Biochemist: An isoleucine sits on a helix of our target, a ParE-like type II toxin domain from the Patescibacteria group, offering a hydrophobic foothold among mostly polar neighbors. We start with a nanobody directed at that site, with both chains numbered sequentially.

Target: MSEPENASYQIVTIPVSRQALKKLPLRIRKHLISAMEILKTDPYQTEELQPPWSGFRSLHSKYQNTQYRIVYEVDKTNSRVIIRYAATRENFYRDLRHLHLKPLVKNETSG

Starting nanobody: DVQLVESGGGLVQPGGSLRLSCAASESFIRSNPMAWYRQGPGEQRELVAVISTMGVTLYADSVKGRFTISRDNAKNMVYLLMSNLRPEDTAVYYCNRTRNGPWGQGTQVTVSS

The predicted pose of the binder on its target:
Amino acid sequence: MSEPENASYQIVTIPVSRQALKKLPLRIRKHLISAMEILKTDPYQTEELQPPWSGFRSLHSKYQNTQYRIVYEVDKTNSRVIIRYAATRENFYRDLRHLHLKPLVKNETSG
Amino acid sequence: DVQLVESGGGLVQPGGSLRLSCAASESFIRSNPMAWYRQGPGEQRELVAVISTMGVTLYADSVKGRFTISRDNAKNMVYLLMSNLRPEDTAVYYCNRTRNGPWGQGTQVTVSS
Repeated sequence: MSEPENASYQIVTIPVSRQALKKLPLRIRKHLISAMEILKTDPYQTEELQPPWSGFRSLHSKYQNTQYRIVYEVDKTNSRVIIRYAATRENFYRDLRHLHLKPLVKNETSG
Repeated sequence: DVQLVESGGGLVQPGGSLRLSCAASESFIRSNPMAWYRQGPGEQRELVAVISTMGVTLYADSVKGRFTISRDNAKNMVYLLMSNLRPEDTAVYYCNRTRNGPWGQGTQVTVSS
């Protein structure tokens, strides 16, 4: 009996995060893309970022001896995980400050 | 004909080990990230471990260093090796590709002295 597909999250990128991934060597990029699959299962098992990046989450992934961070948002209404950026741990917060991240997913807490 | 079959549970003393197995069709396991969840008495089901199609893993903090998720794509199997078991690990364990089911019957793990 075929199982109806339960809603799992679709992983989507945006131009900024797509460019960040393309800057990585191919083997690292493939690793991080595979790590993003984890978010299809449960995107809430990671930590939320602290202010000023409230509403964003990071996935931590190690490849060989280098630690990487992937910043994303969860669009629960549309079942999407929106990948916002990726970098090494050392560059992560520097790069986030320069990106001036604004949520793409509207939070209805004030509406 | 079988969606998900969890096995390998049992009664074990604290500090003991068990290996859980998850069998399903190739399209269900091999092509998806797979996860183990558990549900203790009166508790909500919680994520224990997840493994991507290429072997990248993530663990709940409560099990890091004690549990190992793995997959064997040739046999369409996912495993959870549990070591140094504690009474709080007592639960029914489920495998799945998504939090929202459908779920198999699960396999009971009971850790009791």

How do they meet?

Structural biologist: Every complex here is a model, and every binding outcome is a prediction drawn from it, not a measurement. That isoleucine is the target's Ile38, covered by the binder's Val50 and Leu58. The binder's CDR2 lies along the same helix, hydrogen-bonding to the target's Ser34 and Glu37, while CDR3 reaches the target's Thr41 and the loop residues Ala7 and Asp42. Each variant is compared with the template, meaning the best design so far.

Biochemist: What does Arg99Ile do in the binder's CDR3?

Structural biologist: Arg99 lies against the target's Asp42 and forms a salt bridge with it. Predicted binding is improved, and this variant becomes the template. Ile99 still touches Asp42, and its backbone hydrogen-bonds to that of the target's Thr41. The binder's Pro33, Ala35 and Tyr37 also gain contact with Thr41, while its Arg97 loses a hydrogen bond there. Closer seating around Thr41 may outweigh the lost charge pair.

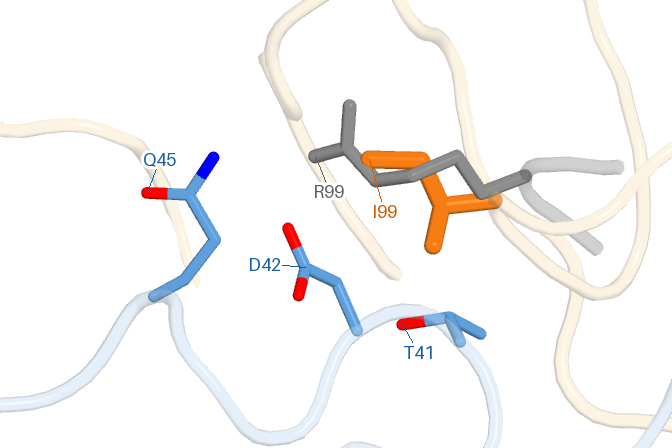
Arg99Ile beside the target's Thr41, Asp42 and Gln45, with the old side chain gray, the new one orange and target residues blue. Throughout, dashed lines are the polar contacts of just the one model drawn; the description keeps to bonds found in a majority of the models.

Biochemist: And Gly101Phe, further along CDR3?

Structural biologist: Gly101 only grazes the target's Ala7. The variant ranks far lower, and no reliable binding arrangement emerges. The loop may have no room for a ring, or may need a backbone shape that glycine adopts most easily.

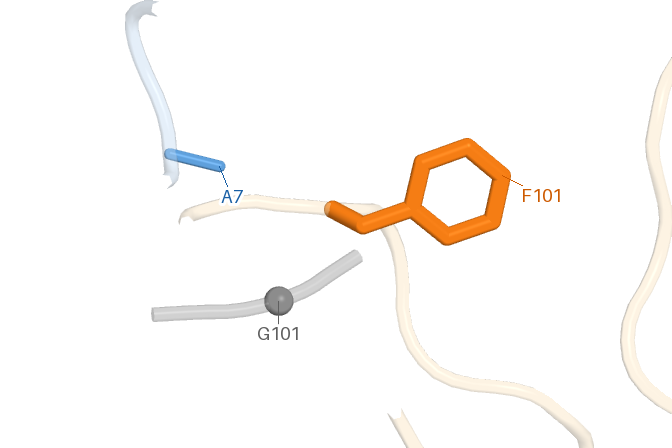
Gly101Phe near the target's Ala7, with the variant laid onto the template's pose.

Biochemist: What about Ile99Arg/Asn100Thr?

Structural biologist: Ile99 has its contacts with the target's Thr41 and Asp42, and Asn100 rests on the target's Ala7, hydrogen-bonding to its backbone. This is expected to be a weaker binder. The salt bridge returns, but Thr100 merely brushes the target, and the binder's Ala35 and Tyr37 let go of Thr41. Either substitution could be responsible.

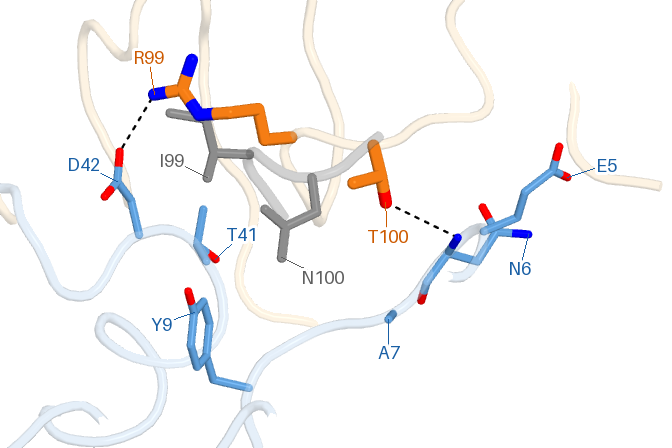
Ile99Arg/Asn100Thr with the target's Glu5, Asn6, Ala7, Thr41 and Asp42.

Biochemist: Over in CDR2, how does Val56Arg fare?

Structural biologist: Val56 nestles against His31, Ser34 and Ala35 on the target's helix. The substitution is predicted to be strongly deleterious. The complex cannot be modeled with confidence, perhaps because a long, charged side chain fits poorly where a compact hydrophobic one sat.

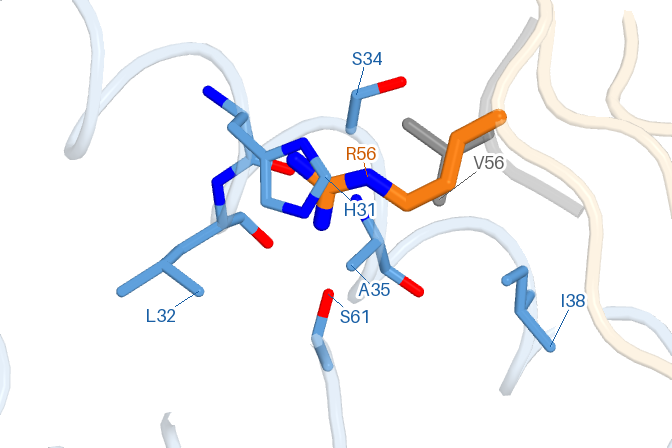
Val56Arg laid onto the template's pose, near the target's His31, Ser34 and Ala35.

Biochemist: What happens with Thr98Asp in CDR3?

Structural biologist: Thr98 touches the target's Ala7 and hydrogen-bonds to its backbone. Predicted binding is sharply reduced, with no dependable pose. Aspartate lacks the hydroxyl that can donate such a bond, and its charge may be poorly accommodated in this version of the loop.

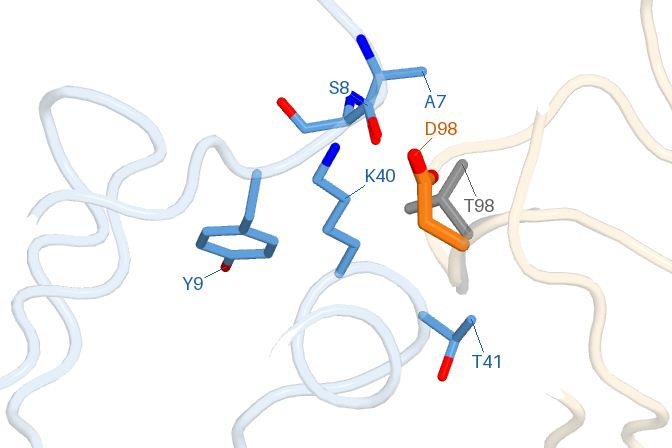
Thr98Asp laid onto the template's pose, near the target's Ala7, Ser8, Lys40 and Thr41.

Biochemist: And Gly101Ser?

Structural biologist: It replaces the same glycine that skims the target's Ala7. This variant is expected to be a much weaker binder, and its placement is uncertain. Since small serine fares as poorly as phenylalanine, I suspect the loop depends on glycine's backbone freedom.

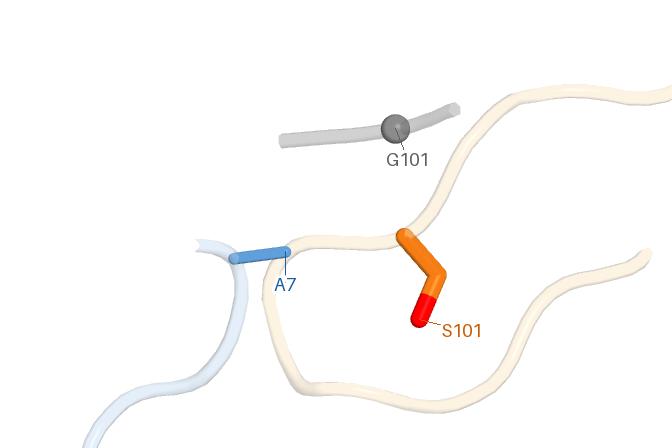
Gly101Ser laid onto the template's pose beside the target's Ala7.

Biochemist: What does Ser52Asn do in CDR2?

Structural biologist: Ser52 hydrogen-bonds to the target's Ser34 and sits against its Glu37. The variant ranks far below the template and yields no trustworthy complex. Asparagine can also hydrogen-bond, but is probably too long for a position so close to the helix.

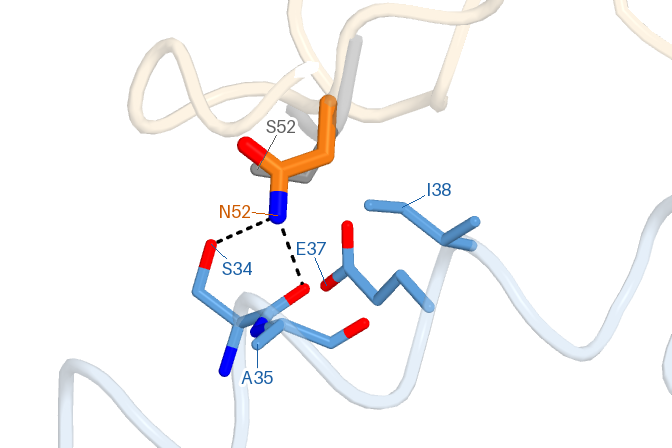
Ser52Asn with the target's Ser34, Ala35, Glu37 and Ile38.

Biochemist: How about Thr98Asn?

Structural biologist: Again, Thr98 holds the target's Ala7 through contact and a backbone hydrogen bond. Predicted binding is reduced. Asn98 touches the target's Ser8 instead, without that bond, and the binder's Ile99 loses contact with the target's Asp42. The amide seems an imperfect stand-in for the hydroxyl.

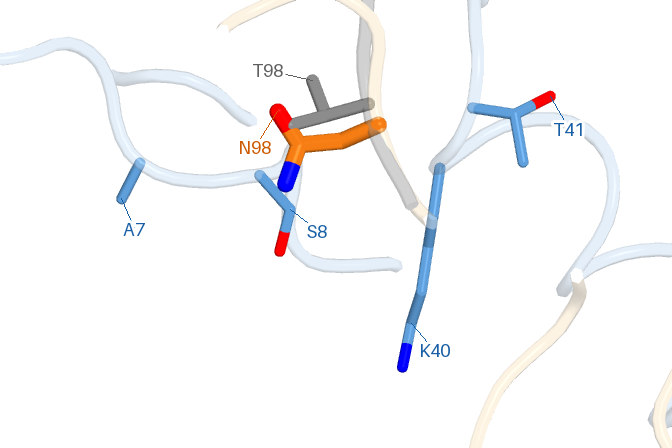
Thr98Asn with the target's Ala7, Ser8, Lys40 and Thr41.

Biochemist: And Val50Gln, at the start of CDR2?

Structural biologist: Val50 presses on the target's Ile38 and Thr41. Glutamine is predicted to be highly deleterious, leaving the binding mode unresolved. It likely forces a longer, polar group against the site's hydrophobic center.

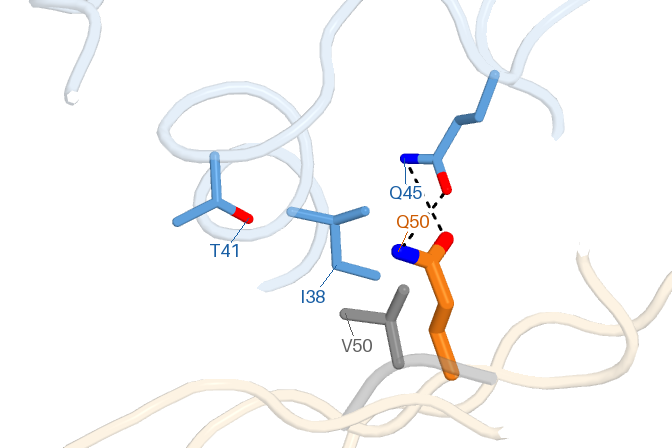
Val50Gln with the target's Ile38, Thr41 and Gln45.

Biochemist: What does Thr98Ile give?

Structural biologist: It replaces the threonine bonded to the backbone of the target's Ala7. The variant ranks much lower, without a convincing pose. Isoleucine keeps the branched shape but has no side-chain hydrogen bonding, which suggests that shape alone is insufficient here.

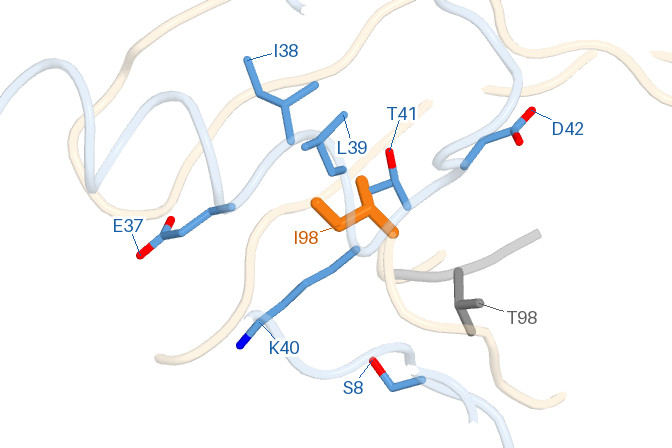
Thr98Ile laid onto the template's pose, near the target's Ser8, Lys40, Thr41 and Asp42.

Biochemist: What about Leu58Trp in CDR2?

Structural biologist: Leu58 rests on the target's Ile38. Tryptophan is predicted to be beneficial, and joins Ile99 in the new template. It keeps the Ile38 contact and extends to the target's Gln45. The broad ring probably covers more surface at an edge with room to take it.

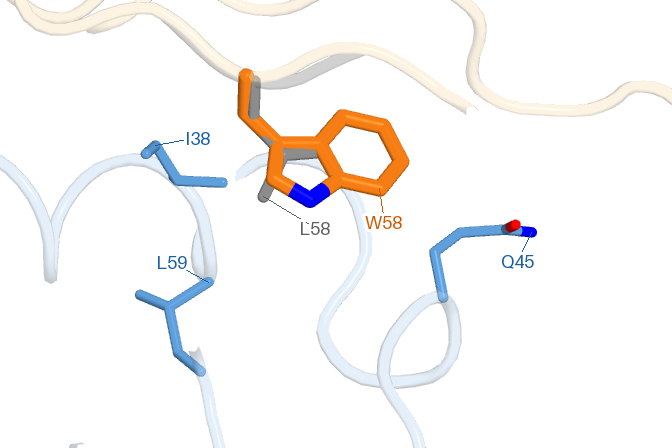
Leu58Trp with the target's Ile38, Gln45 and Leu59.

Biochemist: And Arg97Lys/Thr98Phe in CDR3?

Structural biologist: Arg97 makes only glancing contact with the target's Lys40 and Thr41, while Thr98 bonds to the target's Ala7 backbone and now touches Ser8. Predicted binding is greatly reduced. The nanobody shifts, with Phe98 lying on the target's Glu37, Ile38 and Thr41, and Lys97 finding no lasting partner. The binder's Pro33 and Ala35 lose Thr41. The ring may displace them, though the two substitutions cannot be separated.

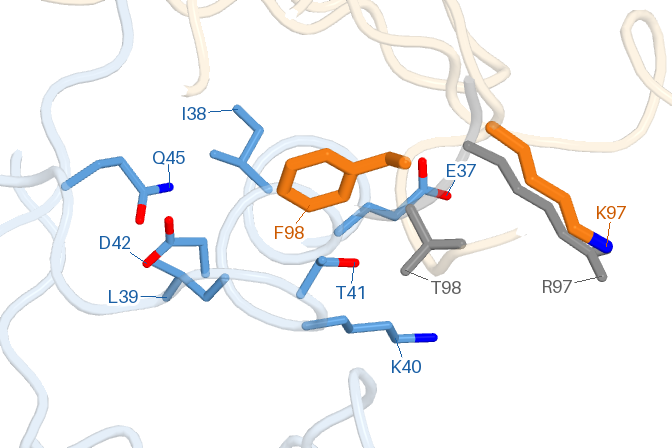
Arg97Lys/Thr98Phe with the target's Glu37, Ile38, Lys40 and Thr41, the old binder laid onto the new pose.

Biochemist: In CDR1, what does Ala35Ile do?

Structural biologist: The binder's Ala35 touches the target's Thr41. The variant is expected to be a far weaker binder. Ile35 still reaches Thr41, but the binder's Tyr37 loses its hydrogen bond there, and contacts with the target's Lys40 and Asp42 disappear. The added bulk probably props the surfaces apart.

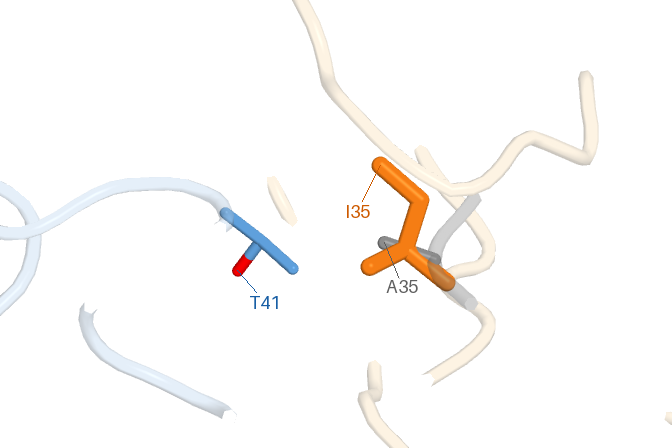
Ala35Ile beside the target's Thr41.

Biochemist: And nearby, Pro33Ile?

Structural biologist: Pro33 lies against the target's Glu37, Lys40 and Thr41. This variant ranks well below the template, a large drop. Ile33 keeps those neighbors and adds the target's Ile38, while the binder's Thr53 loses some contact with Glu37. The contacts hardly explain such a loss, but proline's rigidity may matter.

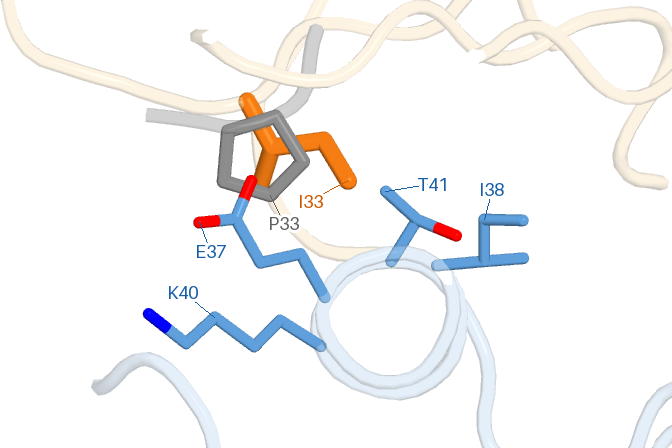
Pro33Ile with the target's Glu37, Ile38, Lys40 and Thr41.

Biochemist: What happens with Thr98Asp/Ile99Arg?

Structural biologist: Thr98 engages the target's Ala7 and Ser8, and Ile99 its Thr41 and Asp42. Predicted binding is improved, and both substitutions enter the template. Asp98 hydrogen-bonds to Ser8, and Arg99 restores the salt bridge with Asp42. Each appeared earlier in a variant that ranked lower, so context evidently matters. Their opposite charges may balance within the loop, but the binder's Trp58 is also present now and could contribute.

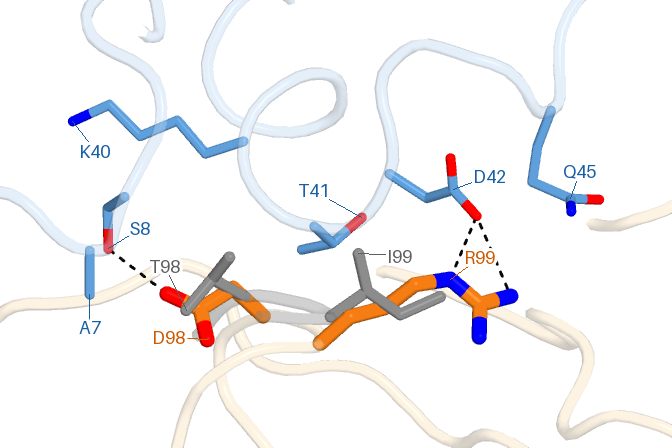
Thr98Asp/Ile99Arg with the target's Ala7, Ser8, Thr41 and Asp42.

Biochemist: How does Trp58Leu/Asp98Ile fare?

Structural biologist: Trp58 spans the target's Ile38 and Gln45, and Asp98 bonds to the target's Ser8. The pair is predicted to be severely deleterious, and no credible complex forms in the modeling. Giving up both the ring and the polar partner for Ser8 could account for it, in unknown proportions.

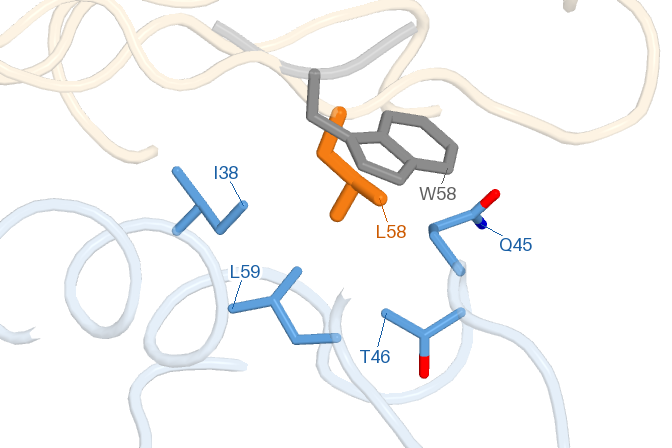
The Trp58Leu substitution with the target's Ile38, Gln45, Thr46 and Leu59.

Biochemist: What about Val56Arg on this template?

Structural biologist: Val56 now contacts the target's His31 and Ala35. The variant ranks far lower, again with no well-defined pose. Arginine's poor fit seems to be local, since the changes elsewhere do not relieve it.

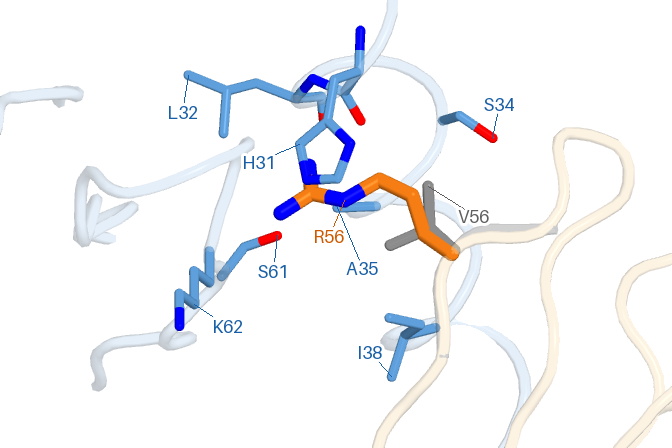
Val56Arg laid onto the template's pose, near the target's His31, Ala35 and Ser61.

Biochemist: And Val56Ala?

Structural biologist: That trims the valine lying against the target's His31 and Ala35. Predicted binding is greatly reduced. Ala56 touches only Ala35, although the binder's Met54 gains a backbone hydrogen bond to the target's Ser34. With arginine overshooting and alanine falling short, the spot appears to suit a mid-sized hydrophobic group.

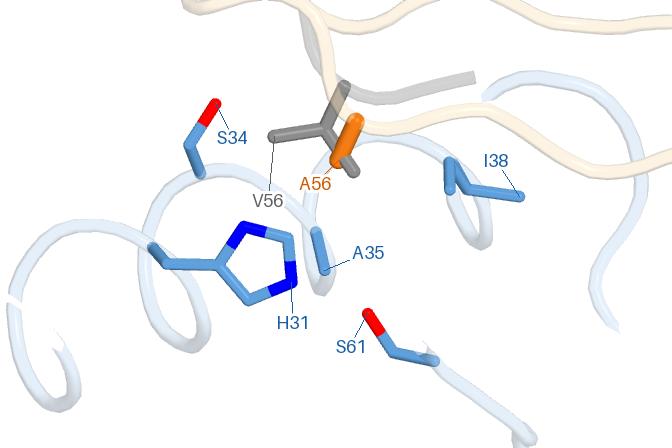
Val56Ala with the target's His31, Ser34 and Ala35.

Biochemist: What does Arg99Tyr do?

Structural biologist: Arg99 makes the salt bridge with the target's Asp42. The variant is expected to be a much weaker binder, and its position on the target is unsettled. Isoleucine served here without a charge, so the lost bridge may be only part of the reason. The ring may fit badly, or the binder's Asp98 may need a positive neighbor.

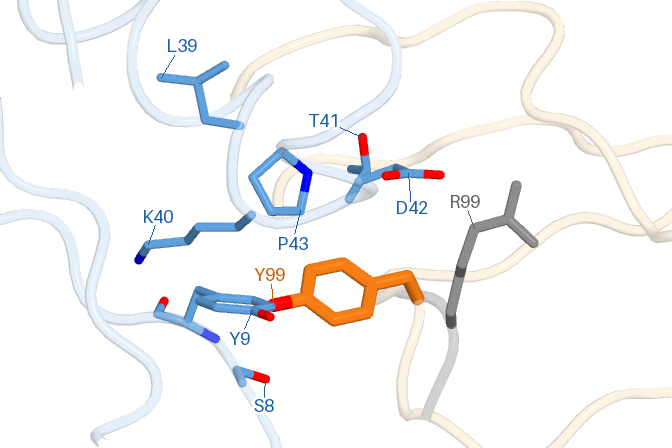
Arg99Tyr laid onto the template's pose, near the target's Lys40, Thr41, Asp42 and Pro43.

Biochemist: Which design comes out best overall?

Structural biologist: The one from Thr98Asp/Ile99Arg. With Arg99 restored, it differs from the start only by Leu58Trp/Thr98Asp. It ranks far higher than the starting nanobody, and its interface is modeled with confidence.

Final nanobody: DVQLVESGGGLVQPGGSLRLSCAASESFIRSNPMAWYRQGPGEQRELVAVISTMGVTWYADSVKGRFTISRDNAKNMVYLLMSNLRPEDTAVYYCNRDRNGPWGQGTQVTVSS

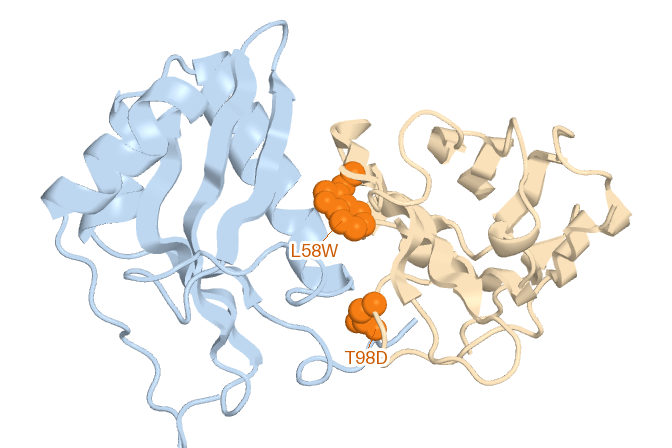
The final complex, with the target pale blue, the binder pale orange and the side chains that differ from the start as orange spheres.

Biochemist: So what does this target want from a binder?

Structural biologist: Along its helix, the predictions favor a close, precisely sized fit. The binder's Val50 covers the target's Ile38 and Thr41, its Val56 meets the target's His31 and Ala35, and its Trp58 stretches from Ile38 to Gln45. The binder's small polar Ser52 and Thr53 supply hydrogen bonds to the target's Ser34 and Glu37. Around the target's Thr41, compact Pro33 and Ala35 on the binder are preferred, leaving its Tyr37 able to reach the target's backbone.

At the target's loops, the predictions favor a polar CDR3, with Asp98 bonding to Ser8, Arg99 pairing with Asp42 and Asn100 bonding to the Ala7 backbone, followed by glycine at 101. Binder positions 98 and 99 are best chosen together, since Asp98 is favored only alongside Arg99 and Trp58. The things to avoid in the binder are extra bulk at 33, 35 or 52, long polar side chains at 50 or 56, shrinking Val56, hydrophobic residues at 98, tyrosine at 99 and replacing Gly101.